# Designing a minibinder for an AAA-family ATPase

The target is an Enterobacterales protein from the family of ATPases associated with various cellular activities (AAA), possibly just one domain of it.

Target sequence: MNSIFYLERNFMHGDRTYTETELLAASTHIVVLAEPGGGKTDLMKSIAQKLNTSVLNASVFAYVGADKENSSLIIDAVDEVARIDQSGIHKLLALARTSKPNRVIMSSRSSEWGLASTSIFEKFLGVSPMIVRLREFDQETL

The site combines helical residues (A62–V64, H90, K91, A94, L95, R97, T98, S119, I120, K123, F124) with loop residues G65 and D85–S87. An 81-residue minibinder meets it through its first two helices and their connecting loop.

Starting design: SLRNLAAQIDVLAEFVEEKKLDEPEFQLMLNSLLRDLRQFRAANRAARAASGSAQDEADARLIDELQRELDEIRRAREAQQ

A model of the two together, with the target as the first chain:
């Protein structure tokens, strides 16, 4: 039984705000950009739970890989892999491609994801991702 | 793992055949995979020197096969010039 309280998050895409449910309905391929300490890991776990799958940290995914047929890949903190290897994102996405997923959701620090990253994602997975920013909590009211 | 490396090499081969990579991207990915393979080979040599399980010997053969595949990919890329 889950005893930990989680508040559902919101996302920005341009000037529009999305809930978690709206985001998952809007795209099968999503990149969530977040600031350090923004609650990114708990968010990715919530998304994985909604999709009946688990989240893998990118470094773990790069090590263990994926099953040949995994319909949903939820990968947290891909920026960690890109920082230590210039080809890290290419190798990560190559592994994701071999899984032939229907849905891919990744997270990264905003400063580490740019236009080149989006282009590489599309090249390897064949689908352009929806890029969203995780909206910060209003900590003053807590 | 060697399974992940093999999968990544297969994707590189596919992308070379389909001409999906420009030269900087190809070299970046090729060099990174060669570096990974060297690391697996070094670890495998240490494991075989220590105990040399049947899995370690099978891994040695796979490492040699993956090296041959990377060499073939490099040659195929050069032939496209």
């Amino acid at each position: 039984m889950n005893s930990i309280f989680y508040l559902e998050r919101n996302f920005m895409h341009g000037d529009r705000t999305y809930t978690e449910t709206e985001l998952l309905a809007a795209s099968t391929h999503i990149v969530v950009l977040a600031e350090p300490g923004g609650g990114k890991t708990d968010l990715m776990k919530s998304i994985a739970q909604k999709l009946n799958t688990s989240v893998l940290n990118a470094s773990v995914f790069a090590y263990v890989g994926a099953d040949k047929e995994n319909s949903s890949l939820i990968i947290d903190a891909v920026d960690e892999v890109a920082r230590i290897d210039q080809s890290g994102i290419h190798k990560l996405l190559a592994l994701a491609r071999t899984s032939k997923p229907n849905r891919v959701i990744m997270s990264s620090r905003s400063s580490e994801w740019g236009l080149a990253s989006t282009s590489i994602f599309e090249k390897f997975l064949g689908v352009s991702p929806m890029i969203v920013r995780l909206r910060e909590f209003d900590q003053e009211t807590l | 793992s060697l399974r992940n490396l093999a999968a990544q090499i297969d994707v590189l081969a596919e992308f070379v055949e389909e001409k999906k990579l420009d030269e900087p991207e190809f070299q970046l990915m090729l060099n990174s995979l060669l570096r990974d393979l060297r690391q697996f080979r070094a670890a495998n040599r240490a494991a075989r020197a220590a105990s040399g399980s049947a899995q370690d010997e099978a891994d040695a053969r796979l490492i040699d096969e993956l090296q041959r595949e990377l060499d073939e990919i490099r040659r195929a890329r050069e032939a496209q010039q």

All structures and binding changes here are computed predictions, unconfirmed by measurement. Each variant is compared with the parent sequence, the best design so far. Replacements are always in the binder.

## 1. F15→K

Q: Binder F15, in helix 1, rests against target R97, K123 and F124. Is predicted binding increased, decreased or unchanged by F15→K?

A: Greatly decreased, with no reliable bound model. Lysine probably removes nonpolar packing while bringing positive charge near R97 and K123.

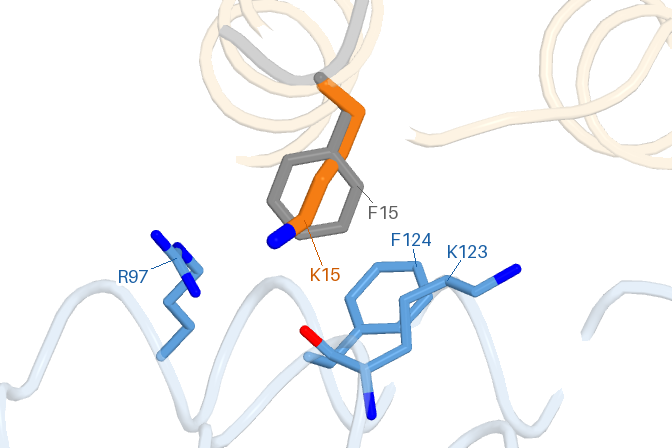
F15→K overlaid on the parent's pose near target R97, K123 and F124, with the old side chain gray, the new one orange and target residues blue. Here and below, any dashes link polar atoms that lie close in one sampled model; a bond that most other predictions lack is treated as absent in the text.

## 2. K20→N

Q: Loop residue K20 sits near the similarly charged target R97, and its backbone hydrogen-bonds to target K123. Would skipping K20→N mean missing a better binder?

A: No, predicted binding is about the same. Asparagine only grazes K123. Relief from repulsion may offset the lost bond.

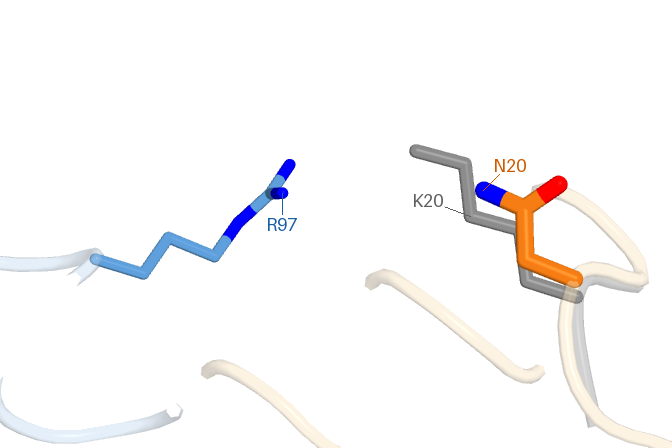
K20→N with target R97.

## 3. S32→G

Q: S32, in helix 2, hydrogen-bonds to target D85 and K91 and leans against the latter. Would S32→G bind better or worse than the parent sequence?

A: Better, by prediction, and it is carried forward. Glycine merely brushes target S87 and K91, but binder L28 gains contact with target H90. Removing the side chain may let the helix settle more snugly.

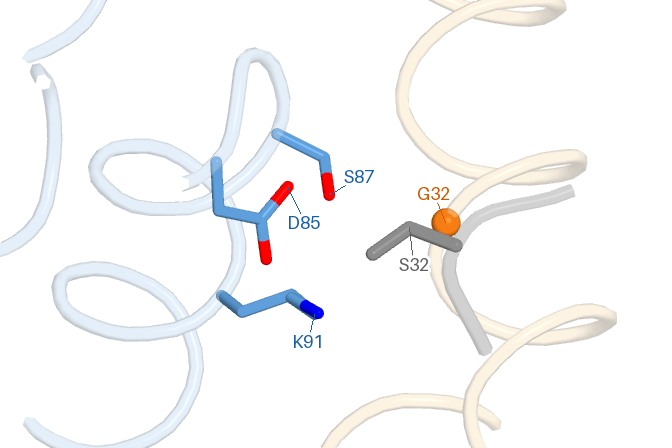
S32→G with target D85, S87 and K91.

## 4. E25→A

Q: E25, in helix 2, forms a salt bridge with target K123. What does E25→A do to binding?

A: Predicted binding weakens. Alanine hardly reaches target H90 and I120, and losing the charge pair is the likely cost.

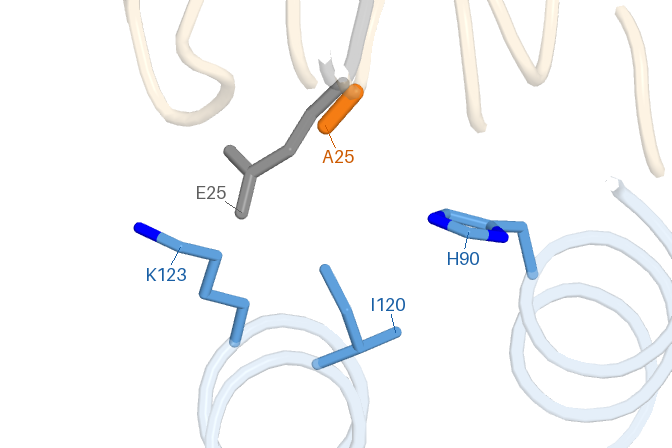
E25→A with target H90, I120 and K123.

## 5. Q8→D/F15→W

Q: In helix 1, Q8 hydrogen-bonds to the backbone of target K91 and lies against K91, A94 and L95. F15 contacts target R97, K123 and F124. Verdict on Q8→D/F15→W?

A: Predicted to be highly detrimental, leaving no dependable bound structure. Aspartate cannot donate glutamine's hydrogen bond and tryptophan may be too bulky, but this variant cannot separate their effects.

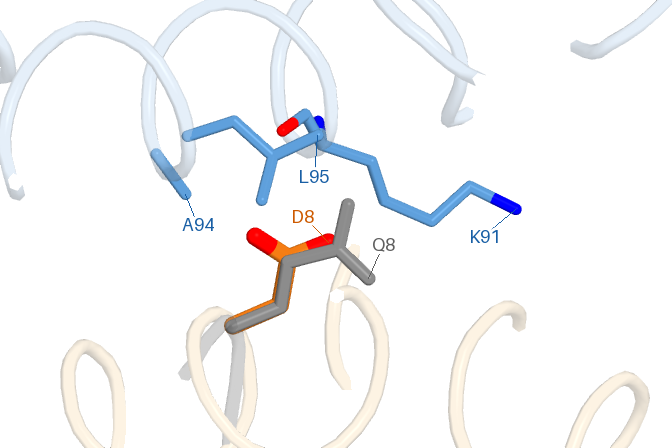
Q8→D overlaid on the parent's pose, with target K91, A94 and L95.

## 6. L33→D

Q: L33, in helix 2, presses against target K91. How would you classify the effect of L33→D on binding?

A: A large predicted decrease. Aspartate scarcely meets K91. Binder Q8 loses its hydrogen bond to K91 and its contact with target A94, although binder E25 gains a bond to target H90. Despite the opposite charge, an acid seems a poor substitute for leucine's packing against lysine's hydrocarbon stem.

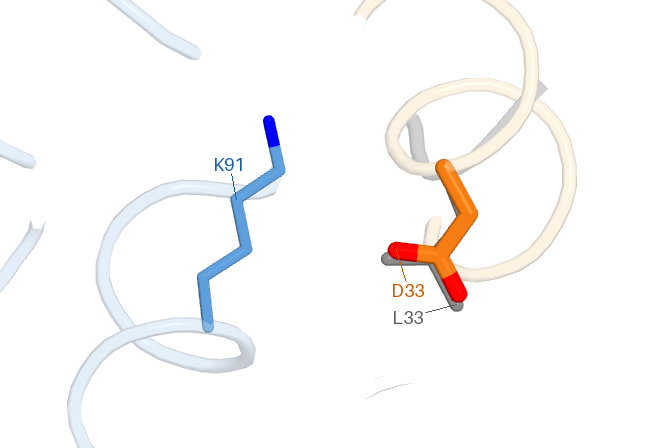
L33→D with target K91.

## 7. S1→W/N4→H

Q: Terminal S1 skims target Y63, while N4, in helix 1, hydrogen-bonds to Y63's backbone and contacts target L95. Would omitting S1→W/N4→H forfeit a better binder?

A: No, predicted binding declines. Tryptophan lies against Y63 and bonds to its backbone. Histidine bonds to the backbones of target Y63 and V64 and contacts V64 and L95. These richer contacts do not explain the decline.

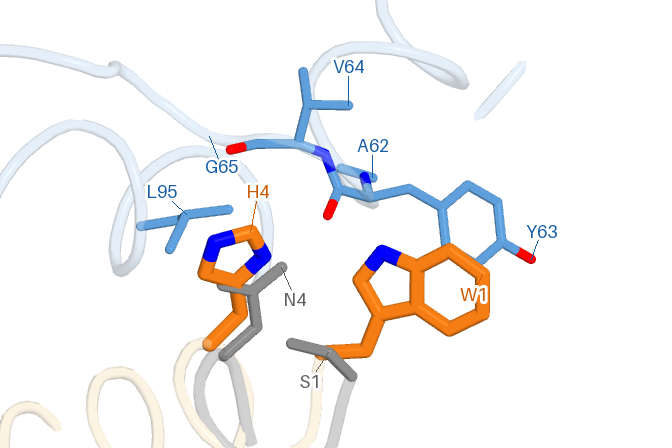
S1→W/N4→H with target A62, Y63, V64, G65 and L95.

## 8. R35→Q

Q: R35, in helix 2, pairs with target D85 but sits near the positive target K91. Does R35→Q bind better or worse than the parent sequence?

A: Neither; the prediction is about the same. Glutamine makes no lasting target contact, so attraction and repulsion may have been cancelling.

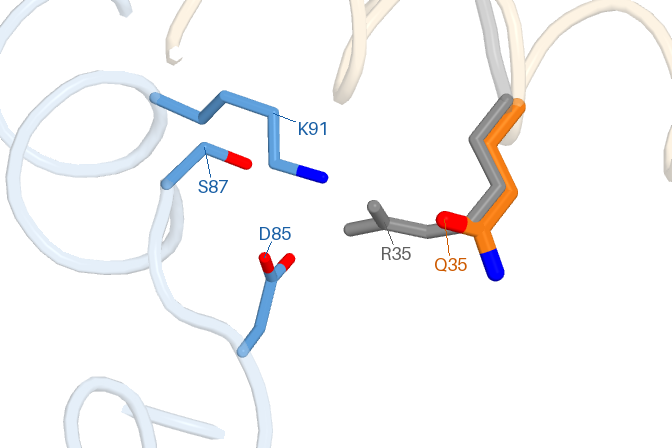
R35→Q with target D85, S87 and K91.

## 9. M29→F

Q: M29, in helix 2, nestles against target H90 and F124. What consequence does M29→F have?

A: Predicted binding strengthens, and F29 joins G32 in the parent sequence. The ring keeps those contacts and reaches target K91, which now also hydrogen-bonds to the backbone of binder G32. A broad, rigid side chain probably fills this space more fully.

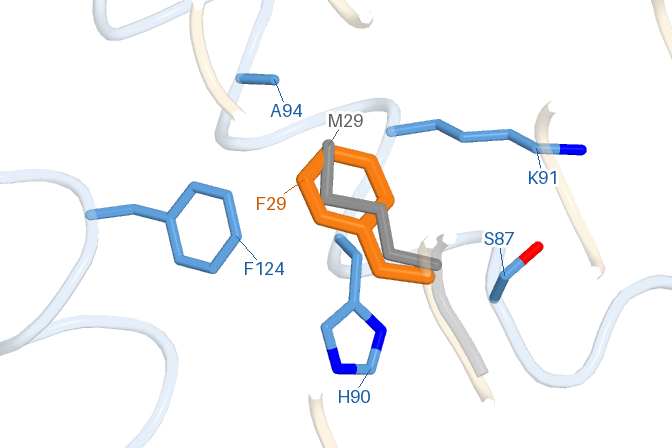
M29→F with target S87, H90, K91, A94 and F124.

## 10. F15→L/L28→T

Q: F15 lies against target R97, K123 and F124, and L28, in helix 2, against target Q86, S87 and H90. Verdict on F15→L/L28→T?

A: Beneficial in the model, and both are carried forward. L15 keeps only F124, while T28 retains leucine's partners. Binder E18 gains a salt bridge to target R97, and binder E25 and the K20 backbone gain hydrogen bonds to target S119 and K123, respectively. Smaller side chains may let these polar pairs form, though neither replacement can be credited alone.

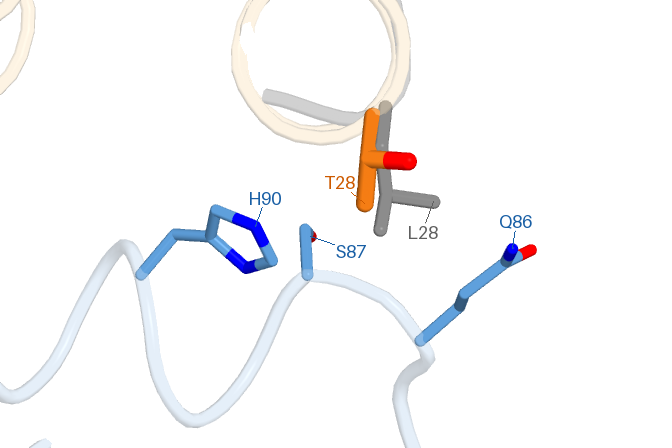
L28→T with target Q86, S87 and H90.

## 11. L15→R/L21→V

Q: L15 rests against target F124, which loop residue L21 only brushes. Does L15→R/L21→V increase binding, decrease it or leave it unchanged?

A: Predicted binding decreases sharply, and no convincing complex emerges. Positive charge at 15 is the likely problem, as with lysine, but valine may contribute.

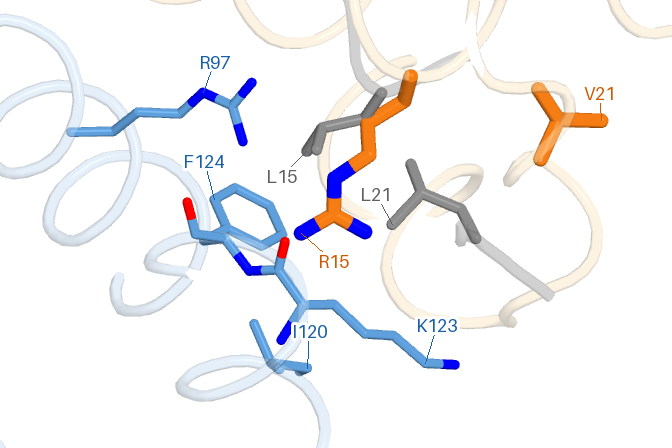
L15→R/L21→V overlaid on the parent's pose, with target R97, I120, K123 and F124.

## 12. R35→M

Q: R35 still pairs with target D85, close to target K91. Would leaving out R35→M mean overlooking a better binder?

A: No, it is expected to bind about equally well. Like glutamine, methionine finds no stable partner, suggesting this position contributes little overall.

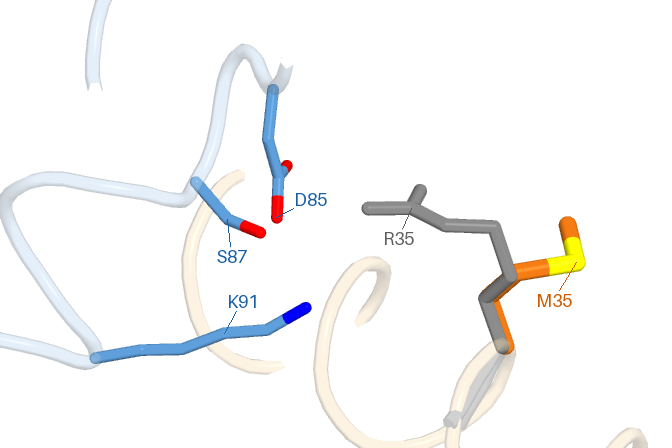
R35→M with target D85, S87 and K91.

## 13. Q8→D

Q: Q8 bonds to the backbone of target K91 and contacts K91, A94 and L95. Would Q8→D alone bind better or worse than the parent sequence?

A: Far worse, by prediction, with no trustworthy placement on the target. Shorter, charged aspartate probably suits neither the backbone partner nor the nonpolar surroundings. It could account for variant 5's outcome, leaving tryptophan's effect unknown.

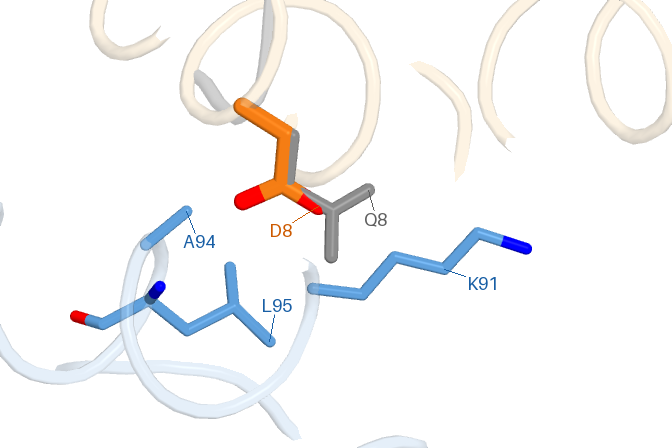
Q8→D overlaid on the parent's pose, with target K91, A94 and L95.

## 14. L15→Y

Q: L15 contacts target F124. How does L15→Y affect binding?

A: Predicted binding becomes much weaker, and the bound arrangement is uncertain. Phenylalanine fitted here in earlier designs, so tyrosine's polar hydroxyl or extra length is the likelier problem than its ring.

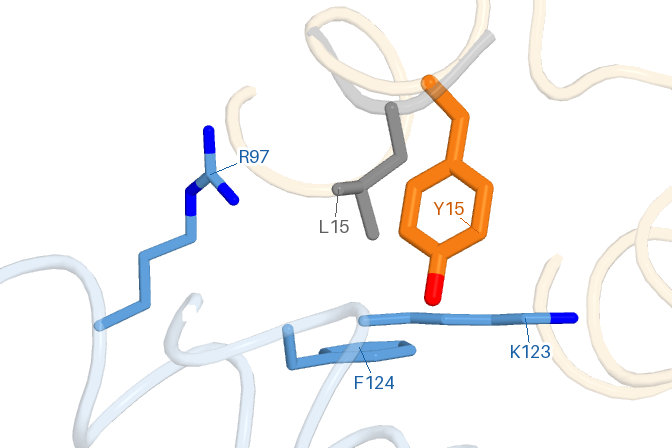
L15→Y overlaid on the parent's pose, with target R97, K123 and F124.

## 15. K20→M/D22→Q

Q: In the loop, K20's backbone hydrogen-bonds to target K123, which D22 only grazes. Verdict on K20→M/D22→Q?

A: Detrimental, according to the prediction. M20 lies against K123 without the bond, and Q22 remains marginal. Binder E25 loses its bond to target S119, while binder R3 gains a salt bridge to target D67 and binder N4 a bond to target A62's backbone. These mixed changes reveal no clear cause.

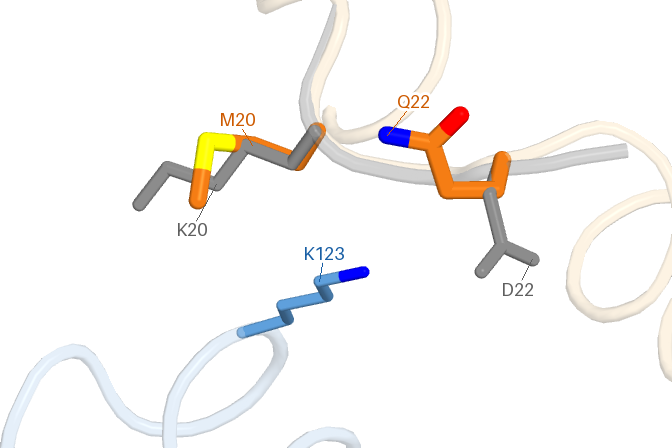
K20→M/D22→Q with target K123.

## 16. N4→T

Q: N4 bonds to the backbone of target Y63 and touches target L95. Is binding increased, decreased or unchanged by N4→T?

A: Essentially unchanged in the model, so N4 stays. Threonine preserves both interactions, suggesting another small polar residue can do the job.

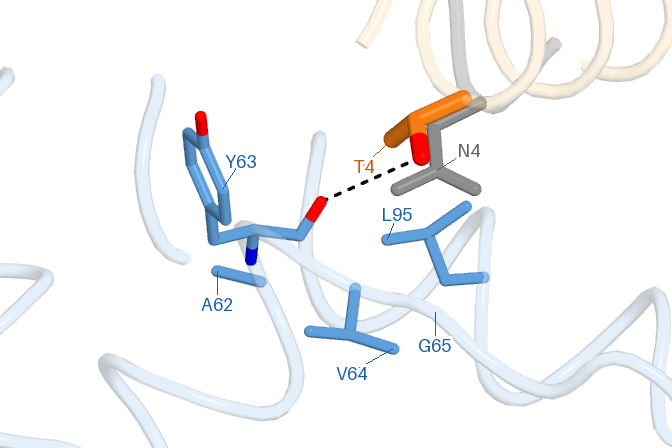
N4→T with target A62, Y63, V64, G65 and L95.

## The resulting design

The best design is variant 10, carrying F15→L/L28→T/M29→F/S32→G. It is predicted to bind far better than the starting design, with a confidently modelled interface.

Final sequence: SLRNLAAQIDVLAELVEEKKLDEPEFQTFLNGLLRDLRQFRAANRAARAASGSAQDEADARLIDELQRELDEIRRAREAQQ

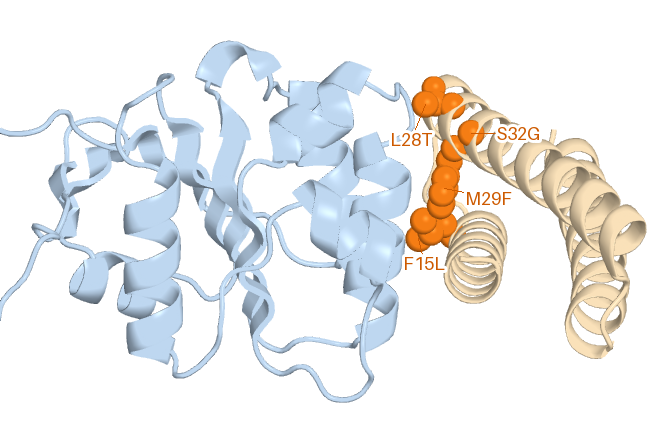
The whole final complex, with the target pale blue, the binder pale orange and side chains that differ from the start as orange spheres.

## What this target wants

The predictions favor a largely nonpolar center: binder L15 against target F124, F29 against H90, K91, A94 and F124, and L33 along K91. Binder V11, never varied, also contacts A94, R97 and F124. They favor glutamine at 8 to reach the target backbone, and glycine over serine at 32. T28 is supported only together with L15.

Around this center, binder acids meet target bases. E25 pairs with K123 and appears important, while the pairings of E14 and E18 with R97, and D36 with K91, remain untested. Binder position 35 is tolerant, and position 4 accepts asparagine or threonine.

The predictions argue against positive charge or tyrosine at 15, aspartate at 8 or 33, alanine at 25, and the combinations S1→W/N4→H and K20→M/D22→Q.